A binder to this site on a glyoxalase-like domain-containing protein from Streptomyces had to cover a chemically mixed surface. Its strands carried nonpolar side chains among acidic ones, and the bordering loops exposed backbone groups, so burial had to be reconciled with charge and hydrogen bonding.

Target sequence: MDISDDGPELAPEWRDAGHNVCGILRGHGVSAVAELFVRAGWRSDSSSWEGYEVQTRWCRVELDPLDRAETLLNGVVDPGRLDVLASLLSRFGVGFVLELYDESGGLLREVTG

Starting nanobody: QVQLVESGGGLVQAGGSLRLSCAASGFTSSDFAAHWYRQAPGKEREWVAAILGGGSSTHYADSVKGRFTISRDNAKNTVYLQMNSLKPEDTAVYYCNVFGFVGGRPGRRYWGQGTQVTVSA

Predicted complex (target, then binder):
Amino acid sequence: MDISDDGPELAPEWRDAGHNVCGILRGHGVSAVAELFVRAGWRSDSSSWEGYEVQTRWCRVELDPLDRAETLLNGVVDPGRLDVLASLLSRFGVGFVLELYDESGGLLREVTG
Amino acid sequence: QVQLVESGGGLVQAGGSLRLSCAASGFTSSDFAAHWYRQAPGKEREWVAAILGGGSSTHYADSVKGRFTISRDNAKNTVYLQMNSLKPEDTAVYYCNVFGFVGGRPGRRYWGQGTQVTVSA
Repeated sequence: MDISDDGPELAPEWRDAGHNVCGILRGHGVSAVAELFVRAGWRSDSSSWEGYEVQTRWCRVELDPLDRAETLLNGVVDPGRLDVLASLLSRFGVGFVLELYDESGGLLREVTG
Repeated sequence: QVQLVESGGGLVQAGGSLRLSCAASGFTSSDFAAHWYRQAPGKEREWVAAILGGGSSTHYADSVKGRFTISRDNAKNTVYLQMNSLKPEDTAVYYCNVFGFVGGRPGRRYWGQGTQVTVSA
């Protein structure tokens, strides 16, 4: 089971969508978080500098370092699957706050773990 | 036109306090997520604090916990950083960074121009 950059790509209906999710992940550094996504079957690519981009069919997010054990998350998620993302982060043992926004920048949901 | 304007920097003695402001304009909603970063001469920019769009979720770098407080006033679209017990090591240009939405564009991160904080021994 190779954890590689060959993983599933974001589905076409989301590829032109703008960023609608942001959050902060706690308890792990950015590379450790990226590895957890890869082990869960997500595609990972290095982004510029020290960040990563991780994706699957319904979510593509950039992960950028904030502090030794905190990671900034920004990207696009299928709004109907925000709870799936939250459950995955819980299974990783990662603390989080995720915020989902509508197209006008209004906050739709905030989920924490 | 998006603008982030930091203010409130200045010269202060160690042990003193300053309050920084970041006035945000041009965003379609006051629900933006905001961060403070700082950069000292010859060093890489480092993250300081965050307040997310919900307003109750605040986060701090270890180096400032217990001394700095981030807050927001959504009626004014302004984010604040209250800095207490300042140390010479806090000397830096402080930058506001916002994840937010402008008309006709997807959410993205925006930066302000910075405000200088100098803490003398």

Residues were numbered sequentially along each chain, not by an antibody scheme; CDR1, CDR2 and CDR3 are the binder's variable loops. All structures and changes in binding were computed, and none was measured. Each step made replacements in the running best and was compared with it.

## Step 1: CDR1 and CDR3

Changing aspartate 31 to asparagine and proline 106 to glycine increased predicted affinity. Asn31 kept its backbone hydrogen bond to target Tyr101 and its packing on target Leu107, but lost the bond to that leucine's backbone. Gly106 gave up packing on target Gly18, while binder Gly107 gained a backbone hydrogen bond with target His19. A more flexible loop or the removal of negative charge may have helped. This became the running best.

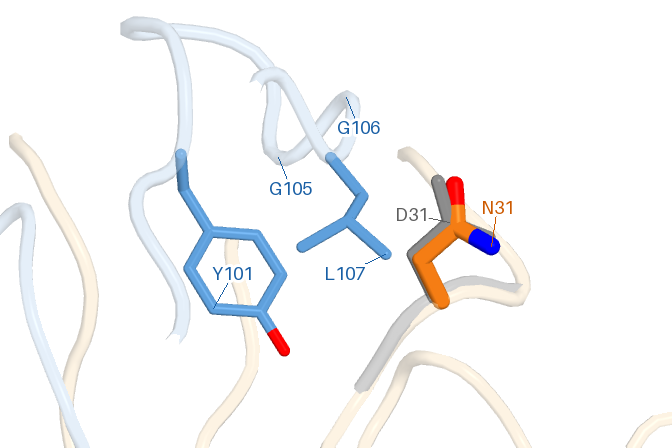
Aspartate 31 to asparagine near target Tyr101 and Leu107, with the old side chain gray, the new one orange and target residues blue. In every panel, a dashed line is a polar contact in that particular model; the text goes by what most predictions agree on, which may be fewer bonds.

## Step 2: CDR2 and CDR3

Alanine 50 to methionine, glycine 54 to asparagine and glycine 104 to tyrosine greatly reduced predicted binding. Met50 packed on target Ile24 and Leu72, and Tyr104 on target Glu103 and Ser104. Asn54 traded a backbone hydrogen bond to target Glu99 for a bond to Glu110. Binder Leu52 and Asn31 lost packing, suggesting that added bulk disturbed the fit.

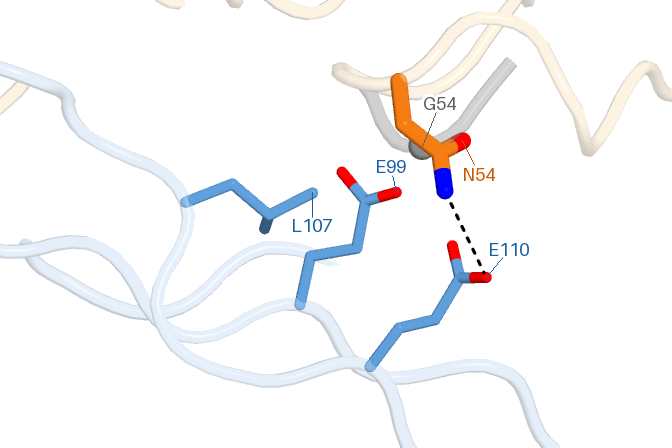
Glycine 54 to asparagine beside target Glu99 and Glu110.

## Step 3: All three loops

With asparagine 31 to arginine, alanine 50 to glutamine and phenylalanine 99 to tryptophan, predicted affinity fell sharply. The complex could not be modelled reliably, so contacts offered no explanation and no single replacement could be blamed.

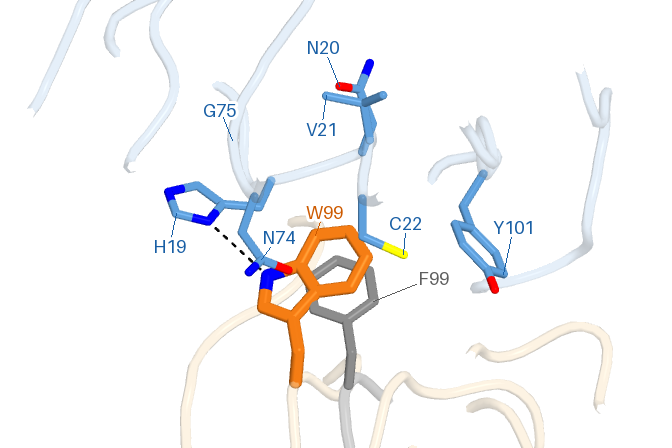
Phenylalanine 99 to tryptophan near target His19, Cys22, Asn74 and Tyr101.

## Step 4: CDR2 and CDR3

The variant with leucine 52 to asparagine, phenylalanine 101 to tyrosine and glycine 107 to leucine was predicted to bind worse. Asn52 bonded to target Glu110 but left Ile24. The new tyrosine bonded to the backbone of target Asp102. The new leucine settled against target His19 and Tyr101 as binder Phe99 lost both, suggesting competition for the same space.

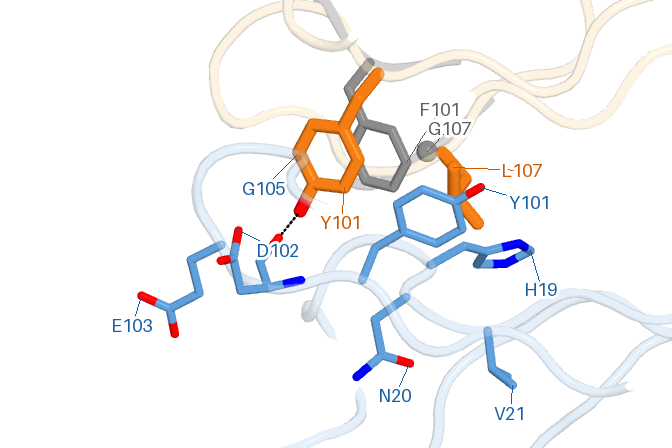
Phenylalanine 101 to tyrosine and glycine 107 to leucine near target His19, Tyr101 and Asp102.

## Step 5: All three loops

Predicted binding was reduced by asparagine 31 to glutamine, glycine 53 to leucine and arginine 109 to methionine. Met109 reached target Asn74 as well as Leu72. Leu53 packed on target Tyr101 and Leu107, the partners that Gln31 lost. Binder Thr28 and Ser29 also lost hydrogen bonds, so CDR1 may have been crowded out.

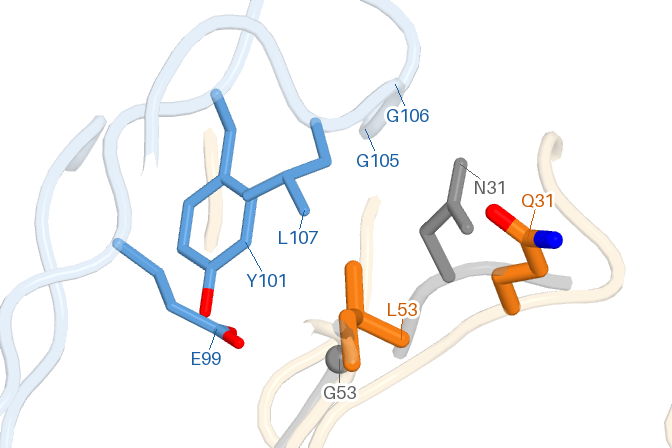
Glycine 53 to leucine and asparagine 31 to glutamine near target Tyr101 and Leu107.

## Step 6: CDR1 and CDR3

Alanine 33 to proline, phenylalanine 99 to tryptophan and arginine 109 to phenylalanine improved predicted binding. Pro33 packed on target Cys22 and Tyr101, which alanine had only grazed. Trp99 kept the phenylalanine's contacts, extended to target Asn20 and Val21, and hydrogen-bonded to Asn74, as an indole NH can. Phe109 covered target Leu72 and Asn74. Together the rings probably filled this largely uncharged patch better. All were carried into the new running best.

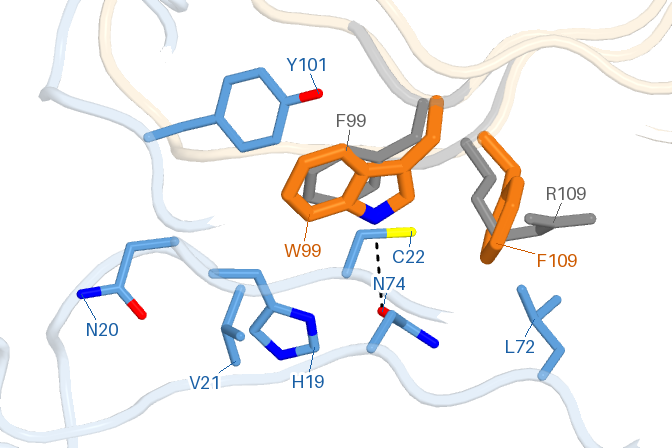
Phenylalanine 99 to tryptophan and arginine 109 to phenylalanine against target Cys22, Leu72 and Asn74.

## Step 7: CDR2 and CDR3

Glycine 54 to tyrosine with arginine 105 to glutamine left predicted binding essentially unchanged. Tyr54 preserved the backbone bond to target Glu99 and added packing on target Leu107 and Glu110, without evident benefit. Binder position 105 stayed peripheral. Neither replacement was kept.

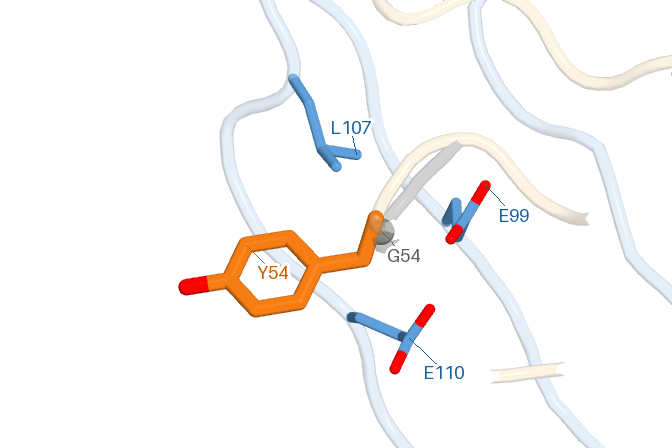
Glycine 54 to tyrosine beside target Glu99, Leu107 and Glu110.

## Step 8: CDR3

Predicted affinity decreased steeply after tryptophan 99 to leucine and glycine 106 to proline. Leu99 only brushed target Cys22, Pro106 made no stable contact, and binder Asn31 lost its bond to target Tyr101. Leucine was probably too small to span the surface the indole had covered.

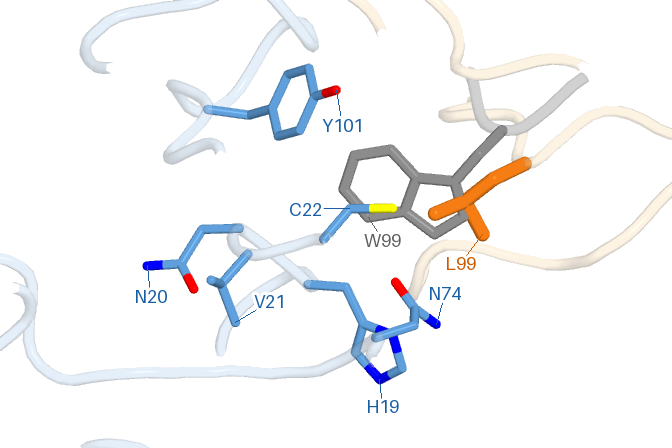
Tryptophan 99 to leucine near target Cys22, Asn74 and Tyr101.

## Step 9: CDR1 and CDR2

Histidine 35 to tryptophan and leucine 52 to lysine gave a design predicted to bind much worse. Trp35 found little to pack against. Lys52 formed a salt bridge with target Glu110 but left Ile24, and binder Asp62 lost its backbone bond to target Asp67. The ion pair apparently could not offset a poorer fit.

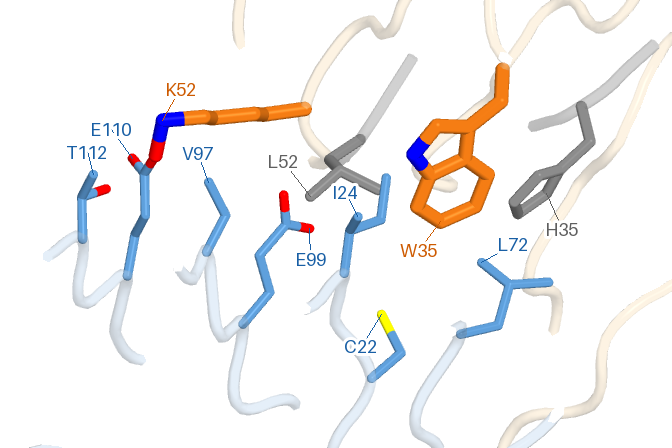
Leucine 52 to lysine and histidine 35 to tryptophan near target Ile24 and Glu110.

## Step 10: CDR1 and CDR3

Threonine 28 to isoleucine, tryptophan 99 to leucine and glycine 106 to arginine strongly reduced predicted binding. Ile28 packed on target Ser104 instead of bonding to it, and Arg106 lay against target Gly18. Leu99 again made only glancing contacts, and binder Asn31 again lost its backbone bond, implicating the missing indole.

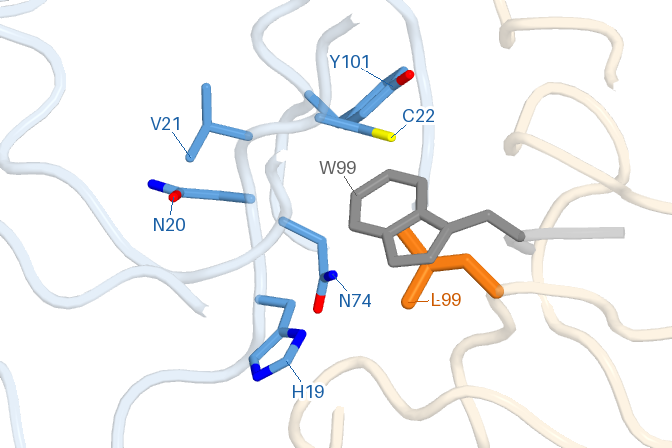
Tryptophan 99 to leucine near target His19 and Tyr101.

## Step 11: CDR1 and CDR2

Predicted affinity held about steady with threonine 28 to alanine and serine 57 to aspartate. Ala28 lost the hydrogen bond to target Ser104, which therefore seemed dispensable. Asp57 still packed on target Val97, despite the like charge of nearby Glu110. The running best was retained.

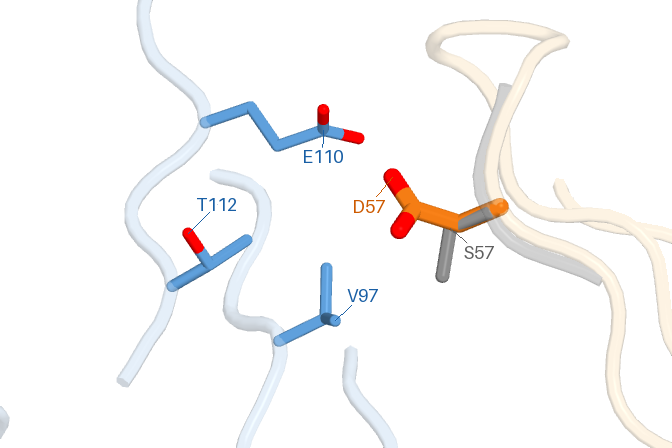
Serine 57 to aspartate beside target Val97 and Glu110.

## Step 12: CDR1 and CDR2

Asparagine 31 to glutamate, proline 33 to tyrosine and histidine 59 to methionine decreased predicted affinity. Glu31 added a bond to the backbone of target Leu107, Tyr33 bonded to the backbone of target Cys22 and Gly23, and Met59 reached target Arg26. Binder Trp47 lost packing on target Glu70, but the mostly richer contacts did not explain the decrease.

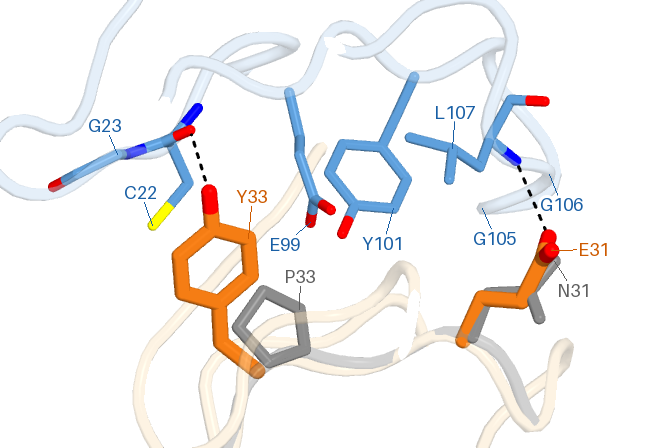
Proline 33 to tyrosine and asparagine 31 to glutamate near target Cys22, Gly23 and Leu107.

## Step 13: CDR2 and CDR3

Alanine 50 to valine, glycine 107 to arginine and phenylalanine 109 to valine caused a large drop in predicted affinity. The binder shifted, placing Val50 on target Leu66. Arg107 exchanged the backbone bond with target His19 for salt bridges to Glu62 and Asp64, and Val109 left target Leu72 and Asn74 for Trp49. The new contacts appeared to be poor substitutes.

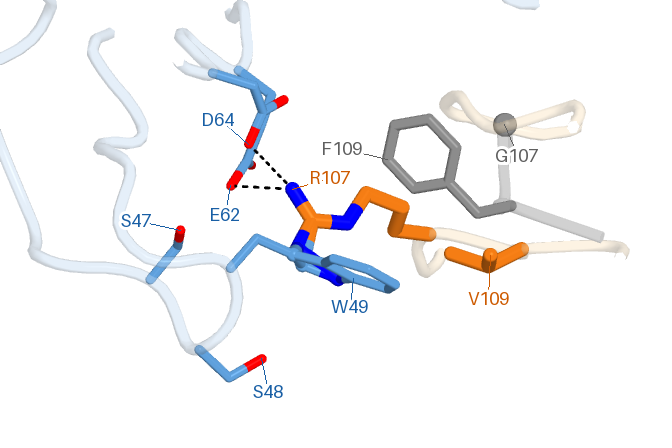
Glycine 107 to arginine and phenylalanine 109 to valine near target Trp49, Glu62 and Asp64, with the old binder laid onto the new pose.

## Step 14: CDR3

With tryptophan 99 to phenylalanine and phenylalanine 101 to leucine, the design was predicted to bind far worse. Phe99 lost target Asn20, Val21 and the hydrogen bond to Asn74. Leu101 left target Tyr101 and only skimmed the adjoining loop, and binder Asn31 lost its backbone bond. Both reductions in size may have contributed.

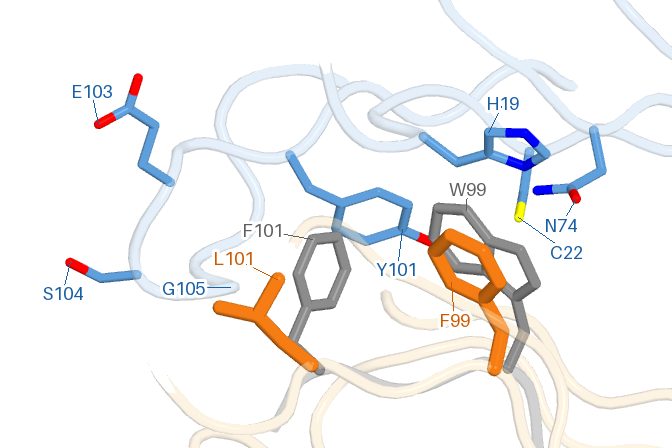
Tryptophan 99 to phenylalanine and phenylalanine 101 to leucine near target Asn74, Tyr101 and Ser104.

## Step 15: CDR1 and CDR2

Serine 29 to isoleucine, asparagine 31 to valine and serine 56 to glycine markedly reduced predicted binding. Ile29 could not hydrogen-bond to target Gly105 as serine had, and Val31 lost its hold on target Tyr101 and Leu107. Position 56 had contributed little contact. Binder Trp99 also lost its bond to target Asn74, suggesting a disturbance beyond CDR1.

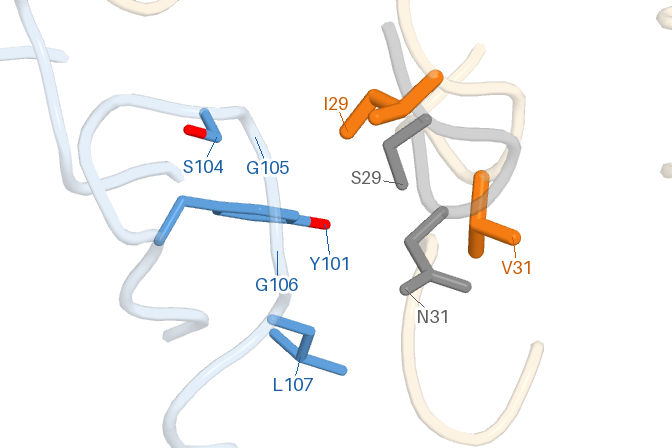
Serine 29 to isoleucine and asparagine 31 to valine near target Tyr101, Gly105 and Leu107.

## Step 16: CDR1 and CDR2

Serine 29 to asparagine and leucine 52 to histidine made no clear difference to predicted binding. Asn29 packed on target Gly105 without the former hydrogen bond. His52 kept target Ile24, Val97 and Glu99 and added Gly23, so its ring seemed an adequate substitute for leucine. Neither was carried forward.

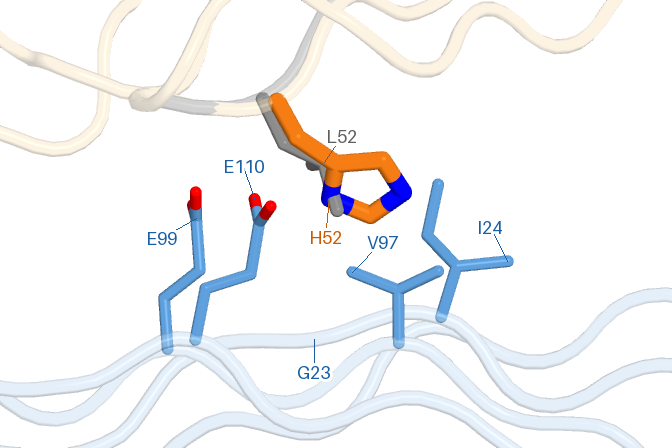
Leucine 52 to histidine against target Ile24, Val97 and Glu99.

## Step 17: All three loops

Predicted binding was severely reduced by threonine 28 to aspartate, leucine 52 to valine and phenylalanine 101 to alanine. No dependable binding orientation emerged. Shrinking two packing side chains was a plausible cause, though no contacts were available to confirm it.

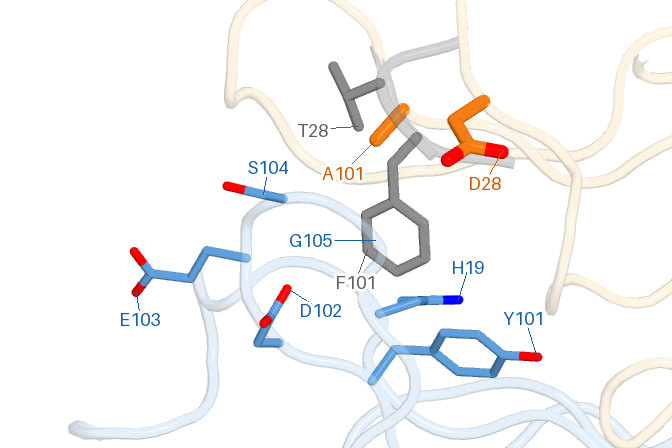
Phenylalanine 101 to alanine and threonine 28 to aspartate near target Tyr101 and Ser104, with the variant laid onto the earlier design's pose.

## Step 18: CDR3

Phenylalanine 101 to leucine with phenylalanine 109 to tyrosine greatly decreased predicted affinity. The binder moved: Leu101 left target Tyr101, Ser104 and Gly105 for Gly18, Tyr109 only grazed target Leu72 and Asp64, and CDR1 lost hydrogen bonds. One or both phenylalanines probably helped to fix the orientation.

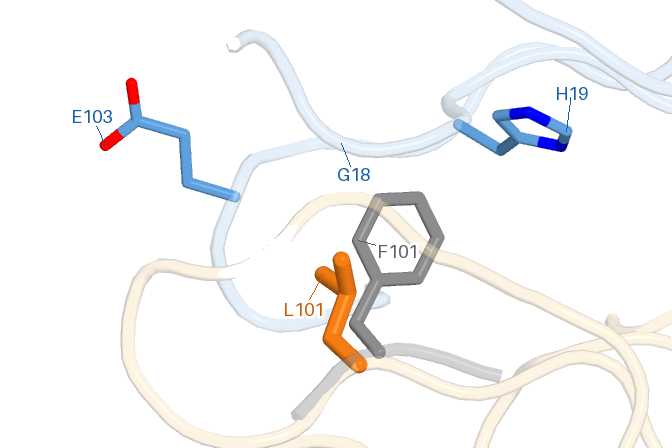
Phenylalanine 101 to leucine near target Gly18 and His19, with the old binder laid onto the new pose.

## Step 19: CDR1 and CDR2

After threonine 28 to glutamate and glycine 54 to isoleucine, predicted binding was about the same. Glu28 lost the bond to target Ser104. Ile54, like the earlier tyrosine, kept the backbone bond to target Glu99 while packing on target Leu107 and Glu110. Neither replacement was adopted.

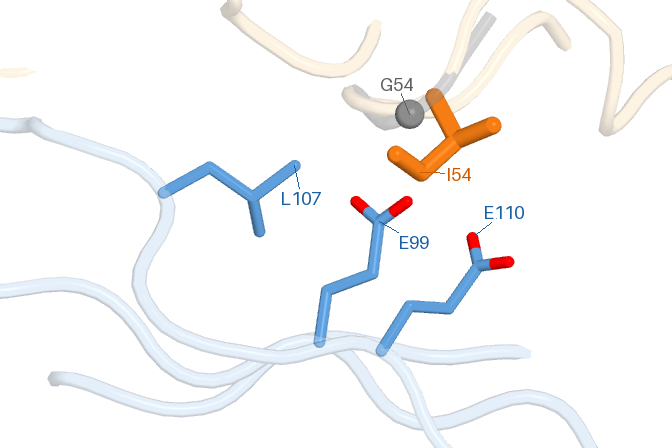
Glycine 54 to isoleucine beside target Glu99, Leu107 and Glu110.

## What the predictions favored

The best design came from step 6, carrying Asn31, Pro33, Trp99, Gly106 and Phe109. It was predicted to bind far better than the start, with a confidently modelled interface.

Final sequence: QVQLVESGGGLVQAGGSLRLSCAASGFTSSNFPAHWYRQAPGKEREWVAAILGGGSSTHYADSVKGRFTISRDNAKNTVYLQMNSLKPEDTAVYYCNVWGFVGGRGGRFYWGQGTQVTVSA

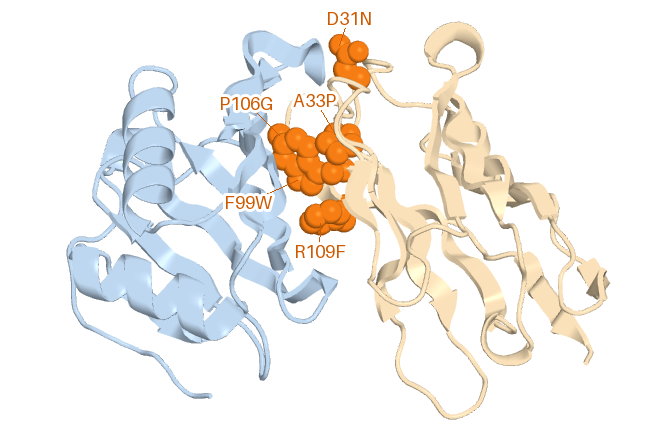
The final complex, with the target pale blue, the binder pale orange and side chains that differ from the start as orange spheres.

Because replacements came in groups, individual preferences remained inferences. The predictions favored a core of rings: binder Trp99 spanning target His19 to Cys22 and bonding to Asn74, Pro33 on target Cys22 and Tyr101, Phe101 on target Tyr101 and its adjoining loop, and Phe109 on target Leu72 and Asn74. Around it, they favored asparagine at binder position 31, glycine at 106 and 107, and leucine or histidine at 52 to cover target Ile24 and Val97. Backbone hydrogen bonds to target His19, Glu99 and Tyr101 accompanied this fit. Binder positions 28, 29, 54, 57 and 105 tolerated some variation.

The predictions disfavored designs that shrank binder residues 99 or 101, enlarged Ala50, or gained polar contacts with the target's acidic residues at the cost of existing packing.